The target is a TIGR01244 family phosphatase from Alphaproteobacteria.

Target sequence: MSDFRRVTDEFTTAPQISLADVAEAARLGFRTVINNRPDGEDPAQPSSAEMEAAAKAAGLAYHHIPVRGGPTPDQVEQTRELLSTAEGPILAFCRSGTRSIVTWSLAQATSGARAPDELIGLGRAAGYDLSGVLGG

Starting minibinder sequence: MKKKYEKKYKKLLKKLKKYNKDVEKKYKKYGDDSPEYYKPLRSLSKLFFKIDKLKKKIKKLDKQ

Here is the predicted structure of the unmutated complex.
């Protein structure tokens, strides 16, 4: 059963997804997958190459943006560009979904698309505490 | 003026690298759903806003 945690109409985060979850994402109308998990964090995790093949087979765009602790400025910029250019809705994942939503929230805040208080509220509704990232 | 901003930008990037190493260490020890991971991210996000502001200033000066 897929654990997709909707943040907005256009952005959903998830813990590690399976190859079967990629097919389910396509059936649910997702158009782009962002993998925020570095390869090799867990021996059982699918590799980025395996995830890419599954995404292509399902007709989804695929991007690997591996976040190791917090995102880098280049990764936030890359995410900001994807949010404006990629075919949505977007499904992003890492181990727990946290790095994905953190990276998304910094991209949103630095572009001015959403205020920090709004982002904290959206995160909380999806089950994530962004107050430590965005709060004063 | 551009040189001063570039020097500050490089200094803040070094500071960000240090915070990212701390965040990665906390992630590896406690996971990314722990307060030990979330707490240091606040310092990182403040740095992100400073770096982004400087990057925009430098980019604007490059266009002149």
């Amino acid at each position: 059963m897929s654990d997709f945690r909707r943040v907005t109409d256009e952005f959903t985060t998830a813990p590690q997804i399976s190859l079967a979850d990629v097919a389910e994402a396509a059936r649910l109308g997702f158009r782009t997958v962002i993998n925020n998990r570095p390869d090799g964090e867990d021996p059982a995790q699918p590799s980025s190459a395996e995830m890419e093949a599954a995404a292509k087979a399902a007709g989804l765009a695929y991007h690997h943006i591996p976040v190791r602790g917090g995102p880098t400025p280049d990764q936030v910029e890359q995410t900001r560009e994807l949010l404006s250019t990629a075919e949505g809705p977007i499904l992003a994942f890492c181990r727990s979904g946290t790095r994905s939503i953190v990276t998304w929230s910094l991209a949103q805040a630095t572009s001015g698309a959403r205020a920090p208080d709004e982002l904290i509220g959206l995160g909380r509704a999806a089950g994530y505490d962004l107050s430590g990232v965005l709060g004063g | 003026m551009k040189k001063k901003y570039e020097k500050k930008y490089k200094k803040l990037l070094k500071k960000l690298k240090k915070y990212n190493k701390d965040v990665e260490k906390k992630y590896k020890k406690y996971g990314d759903d722990s307060p030990e991971y979330y707490k240091p991210l606040r310092s990182l996000s403040k740095l992100f806003f400073k770096i982004d502001k400087l990057k925009k200033k430098i980019k604007k000066l490059d266009k002149q």

All structures and binding effects described here are computed predictions rather than measurements.

## Round 1: V23H and D32S

The starting design is our first reference, the best design so far. Its V23 rests against target G69, while its D32 forms salt bridges with target R95 and R99 and hydrogen bonds with S96 and T98.

With V23H and D32S, predicted binding is much weaker, and no reliable bound structure emerges. Losing a negative charge beside two arginines is a plausible cause, though the bulkier histidine could also contribute.

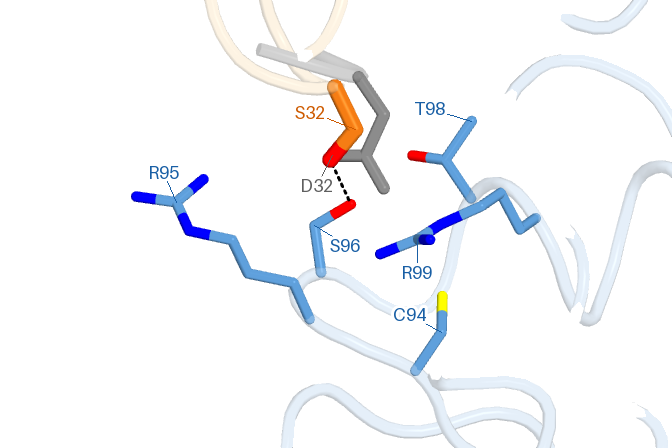
D32S beside target R95, S96, T98 and R99, with the old side chain gray, the new one orange and target residues blue. Dashes in these pictures mark polar contacts in a single prediction; the discussion ignores those that don't recur across predictions.

## Round 2: G31S and L44P

G31S changes a binder loop residue that grazes target R95, and L44P replaces a second-helix leucine lying against target L106.

The pair comes out far behind in the prediction, without a dependable placement on the target. Proline may disrupt the helix, since it cannot donate a backbone hydrogen bond.

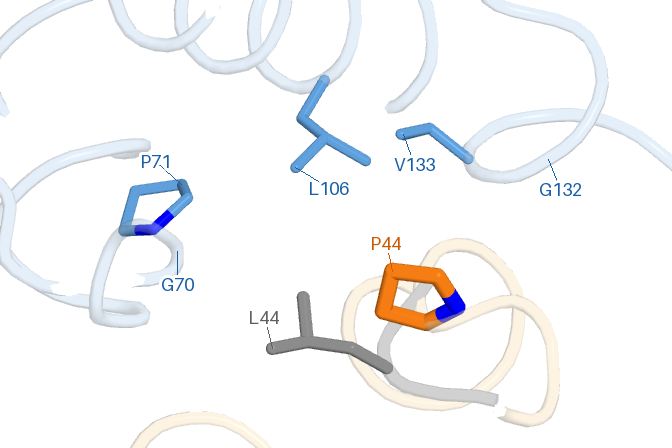
L44P near target G70, P71, L106 and V133.

## Round 3: D32S and F48E

D32S again alters the binder aspartate facing target R95 and R99. F48E replaces a ring nestled among target P71, T72, P73, V76 and L106.

These substitutions are predicted to diminish binding sharply, and the new contacts are uncertain. Removing a well-paired charge and burying an unpaired one could each be costly.

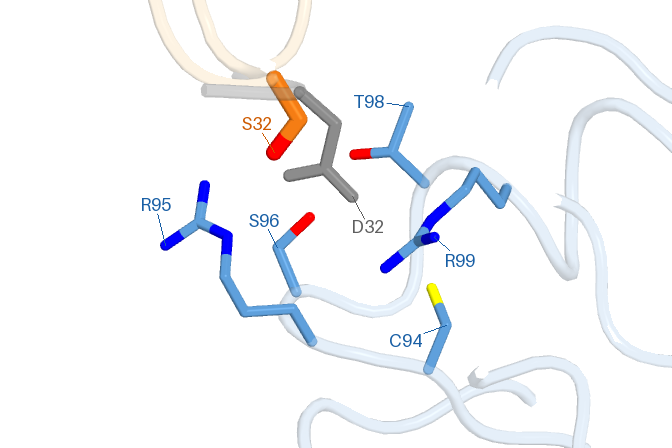
D32S, overlaid on the reference pose, near target R95, S96, T98 and R99.

## Round 4: V23S and F48L

V23S shrinks the binder side chain against target G69, and F48L shrinks the one in the patch around target P73.

Predicted binding is about the same, so the reference stays. Serine still touches G69, while leucine keeps only target P73 and V76. Elsewhere, binder L41 gains target V102 and binder Y38 loses its hydrogen bond to target T98. The phenyl ring appears dispensable.

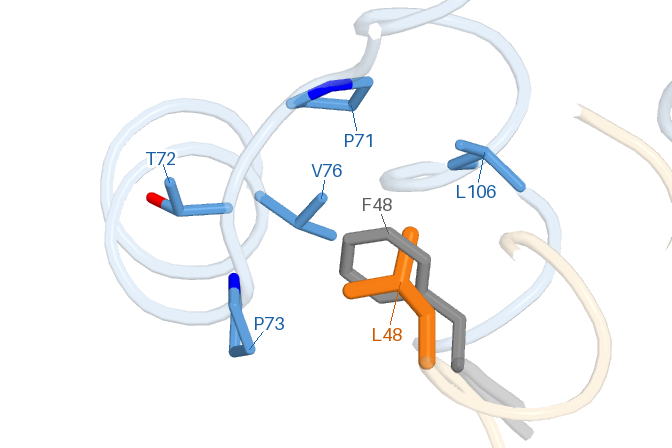
F48L among target P71, T72, P73, V76 and L106.

## Round 5: D32N and F48W

D32N neutralizes the binder's partner for target R95 and R99, while F48W enlarges the ring against target P73 and L106.

This design is predicted to bind far more weakly, and its position on the target is unresolved. Asparagine keeps aspartate's shape, so the missing charge may matter, but tryptophan might also be too large.

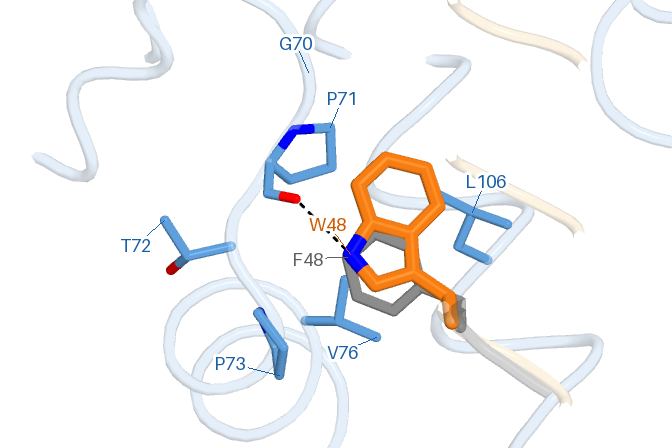
F48W beside target P71, P73, V76 and L106.

## Round 6: N20D and G31A

N20D adds a charge where the binder's first helix meets target G70. G31A adds a methyl group to the loop glycine skimming target R95.

Predicted binding is much weaker, with no trustworthy complex to inspect. Aspartate may sit poorly near backbone oxygens, or the loop may need glycine's flexibility.

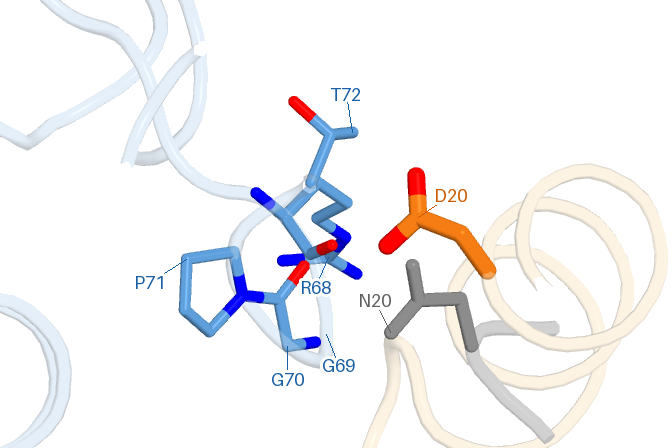
N20D near target G69, G70 and P71.

## Round 7: R42L and F48M

R42L replaces a binder arginine that only brushes target G132. F48M substitutes a flexible chain for the ring beside target P73.

The prediction is essentially unchanged, and neither substitution is kept. Binder L42 makes a backbone hydrogen bond with G132, while methionine holds target T72, P73 and V76 but loses P71 and L106. Gains and losses may cancel.

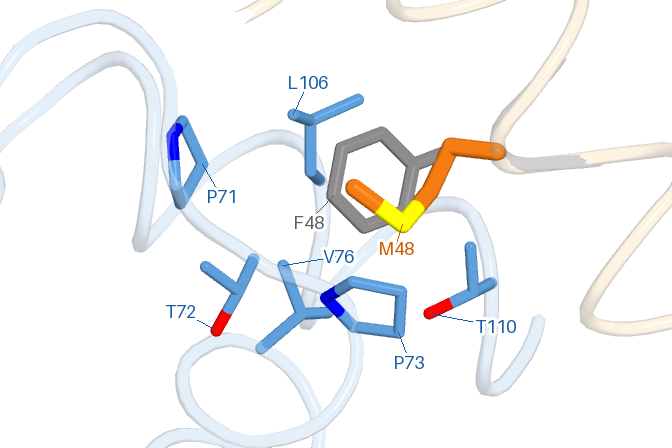
F48M among target T72, P73, V76 and L106.

## Round 8: D32A and F48Y

D32A removes the binder carboxylate linking target R95, S96 and R99. F48Y adds a hydroxyl to the ring against target P71 through P73.

The design comes out behind in the prediction. Tyrosine preserves the packing and hydrogen bonds to the target backbone at P71 and T72. Alanine, however, hardly reaches the target, and binder D33 loses its salt bridge to R95. The loop's losses probably outweigh the new bonds.

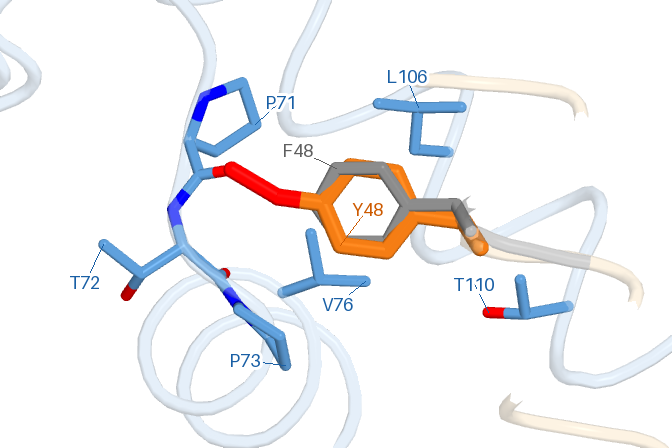
F48Y beside target P71, T72, P73 and L106.

## Round 9: L13F and G31R

L13F and G31R enlarge two binder residues that make only glancing contact, with target P73 and R95 respectively.

Together they are predicted to diminish binding greatly, leaving no credible bound arrangement. Arginine could repel R95, but every G31 replacement so far accompanies a steep drop. That suggests a need for glycine, although none is tested alone.

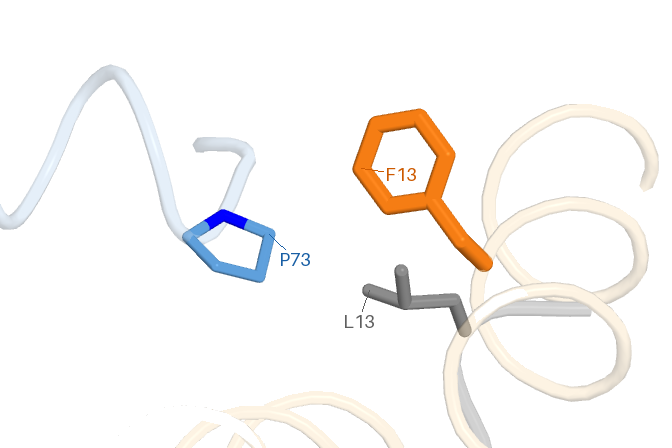
L13F near target P73.

## Round 10: D33Q and F48H

D33Q removes a binder loop charge paired with target R95. F48H puts a smaller, polar ring into the patch formed by target P71, T72, P73, V76 and L106.

This variant is predicted to bind much more tightly and becomes the reference. Histidine hydrogen bonds to the P71 backbone while still touching T72, P73 and L106, and glutamine merely grazes target T98. Binder L13, Y38 and L44 gain packing against target P73, V133 and G70 respectively, though binder D32 loses its bridge to target R99. A compact ring that satisfies a backbone oxygen plausibly suits this patch, but D33Q may share the credit.

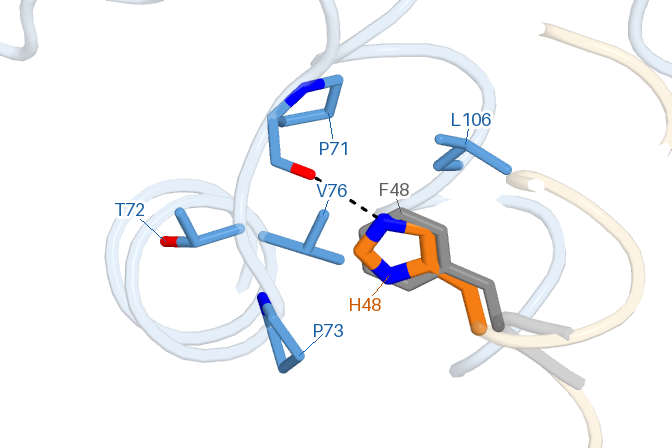
F48H among target P71, T72, P73 and L106.

## Round 11: L13I and D32V

L13I reshapes a binder side chain now touching target P73. D32V replaces the aspartate that hydrogen bonds to target S96 and leans on T98.

Predicted binding is far weaker, and the binder cannot be placed with confidence. Valine's side chain cannot hydrogen bond, which fits the poor showing of other designs lacking D32, though isoleucine may contribute.

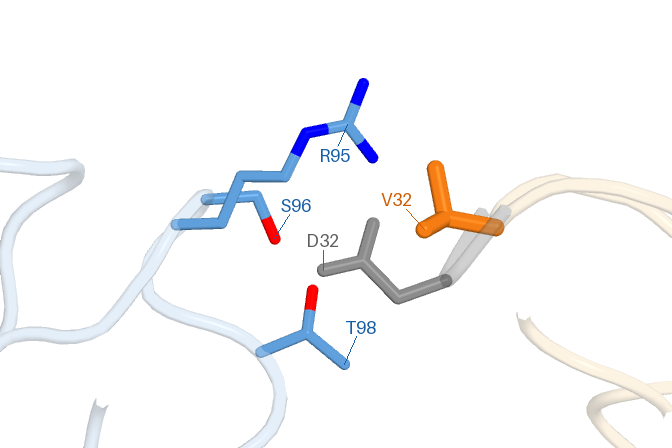
D32V, overlaid on the reference pose, near target R95, S96 and T98.

## Round 12: Y38F and R42H

Y38F takes the hydroxyl off a binder ring lying against target T98 and V133. One helical turn along, R42H replaces the arginine resting on target G132.

The pair is predicted to boost binding and is carried forward. Phenylalanine keeps both contacts, while histidine packs against target G132, V133 and G135 and hydrogen bonds to their backbone. Binder L41 also picks up target V102. Histidine's fit to exposed backbone is a likely explanation, but the two effects cannot be separated.

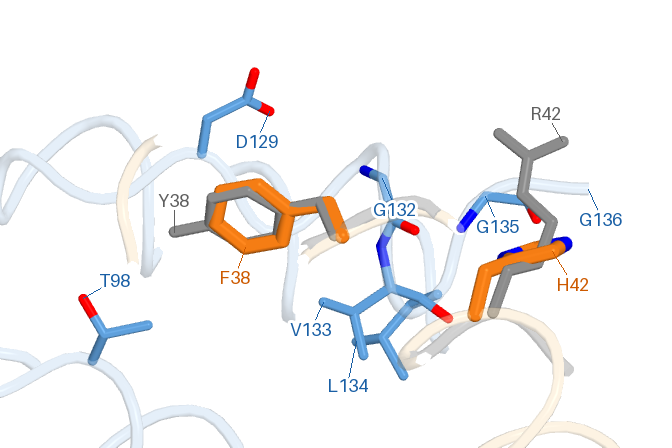
R42H and Y38F near target T98, G132, V133 and G135.

## Round 13: Y37N and D52E

Y37N shortens a binder residue that hydrogen bonds to the backbone of target G69. D52E lengthens one that pairs with target R80 and touches T110.

The result is predicted to bind more weakly. Asparagine makes no lasting contact, probably because it is too short, and glutamate keeps the salt bridge but loses T110. Either loss could matter.

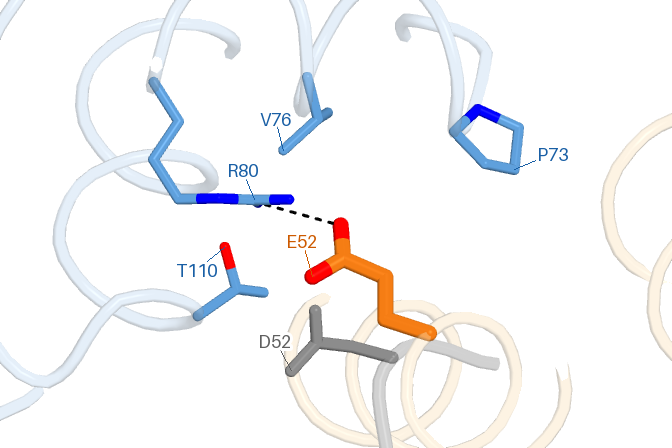
D52E beside target R80 and T110.

## Round 14: Y27M and D52A

Y27M replaces a first-helix tyrosine that touches target E41 and R99 and hydrogen bonds to the latter. D52A trims the binder aspartate contacting target R80 and T110.

This design comes out ahead in the prediction and is the new reference. Methionine lies against R99 and alanine against T110, without the former polar links. Binder H42 also loses its hydrogen bonds to target G132 and V133, so the contacts do not explain the gain. Nonpolar side chains may simply cost less to withdraw from water.

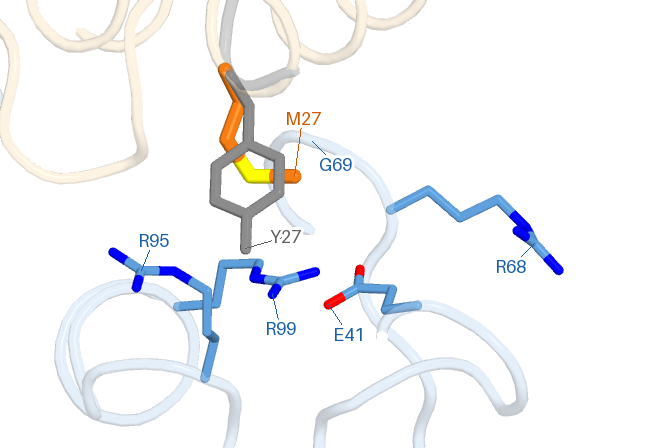
Y27M near target E41, R68 and R99.

## Round 15: F49R and K55R

F49R puts a charge where the binder's ring covers target A109 and T110. K55R changes the lysine paired with target E77.

Predicted binding is much weaker. Binder R55 keeps E77 and adds target D74 and P73, but binder R49 makes only faint contact, and H42 loses its packing on target G132 and V133. An extra salt bridge apparently cannot replace that packing and the hydrophobic ring.

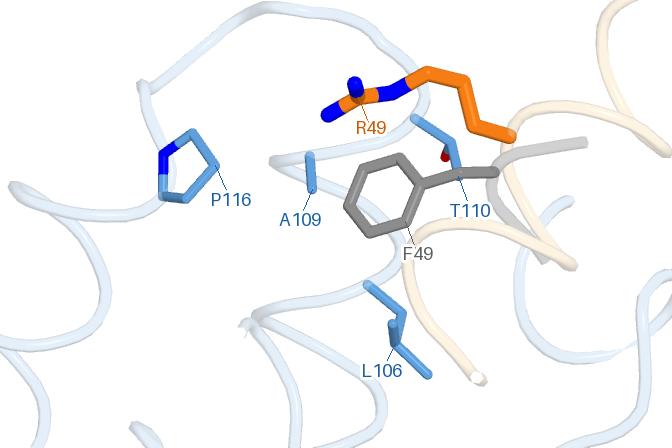
F49R beside target A109, T110 and P116.

## Round 16: F38L and F49D

F38L and F49D remove two binder rings, the first against target T98 and V133, the second against target A109 and T110.

The substitutions are predicted to diminish binding. Both new side chains only skim the surface, and binder H42 again slips off target G132 and V133. Leucine probably lacks the reach, and aspartate is both short and charged.

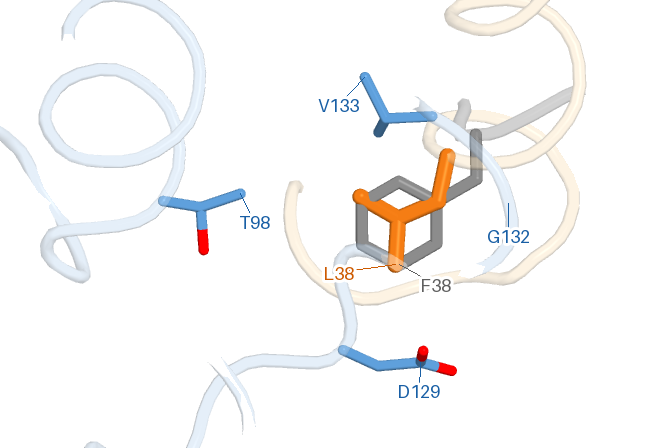
F38L near target T98, D129, G132 and V133.

## Round 17: S45Q and F49H

S45Q extends a binder serine that hydrogen bonds to the backbone of target V133. F49H makes the ring over target A109 and T110 smaller and more polar.

The design falls far behind in the prediction. Glutamine reaches target L106, A109 and L134, but histidine scarcely meets T110, and binder F38, L41 and H42 each lose a contact. Glutamine may wedge the helix outward, or histidine may cover this surface poorly.

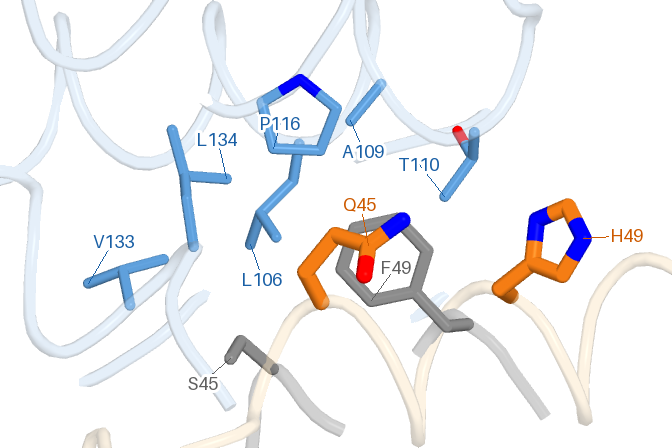
S45Q and F49H among target L106, A109, T110, V133 and L134.

## Round 18: L16H and F49Y

L16H replaces a binder leucine against target P73, and F49Y adds a hydroxyl to the ring on target A109 and T110.

Predicted binding holds about level, and the reference stays. Histidine keeps P73, adds target T72 and hydrogen bonds to the P71 backbone, with no evident net benefit. Tyrosine retains both contacts, suggesting that a large, mostly hydrophobic ring is what position 49 needs.

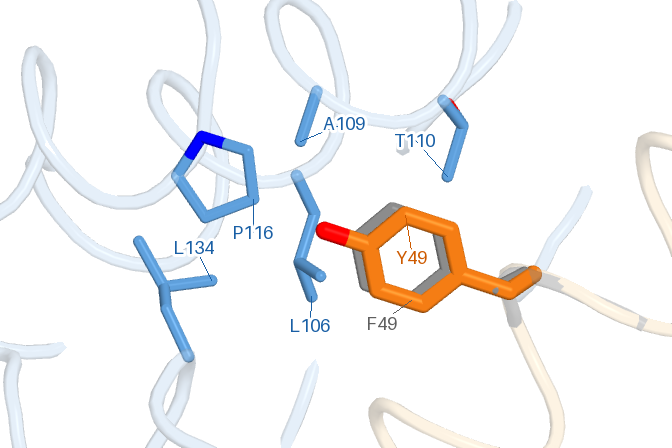
F49Y beside target L106, A109 and T110.

## What this target wants

The best design comes from round 14 and carries Y27M, D33Q, Y38F, R42H, F48H and D52A. It is predicted to bind much more tightly than the start, with a confidently modelled interface.

Final sequence: MKKKYEKKYKKLLKKLKKYNKDVEKKMKKYGDQSPEYFKPLHSLSKLHFKIAKLKKKIKKLDKQ

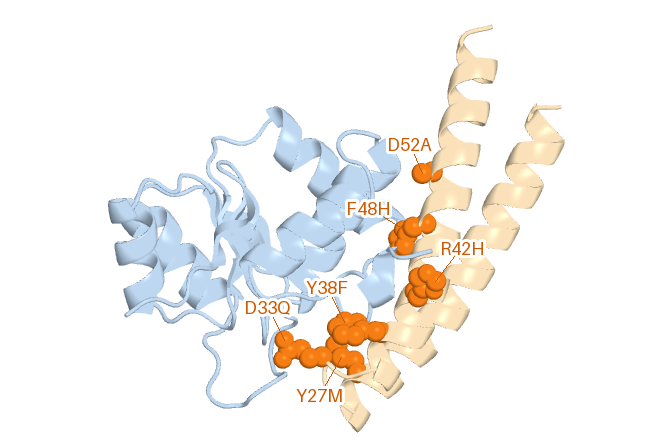
The final complex, with the target pale blue, the binder pale orange and side chains that differ from the start as orange spheres.

Because substitutions come in pairs, preferences at single positions remain inferences. Along the binder's second helix, the predictions favor hydrophobic rings at 38, against target T98 and V133, and at 49, against target A109 and T110. They also favor side chains that hydrogen bond to exposed target backbone: tyrosine at 37 for G69, histidine at 42 for G135, a small serine at 45 for V133 and histidine at 48 for P71. Nonpolar methionine and alanine suit binder positions 27 and 52.

In the binder's loop, the predictions favor keeping glycine at 31 and aspartate at 32, facing target R95 and S96. They argue against replacing either, and against proline within the second helix, a negative charge at 48, or a charged or small polar residue at 49.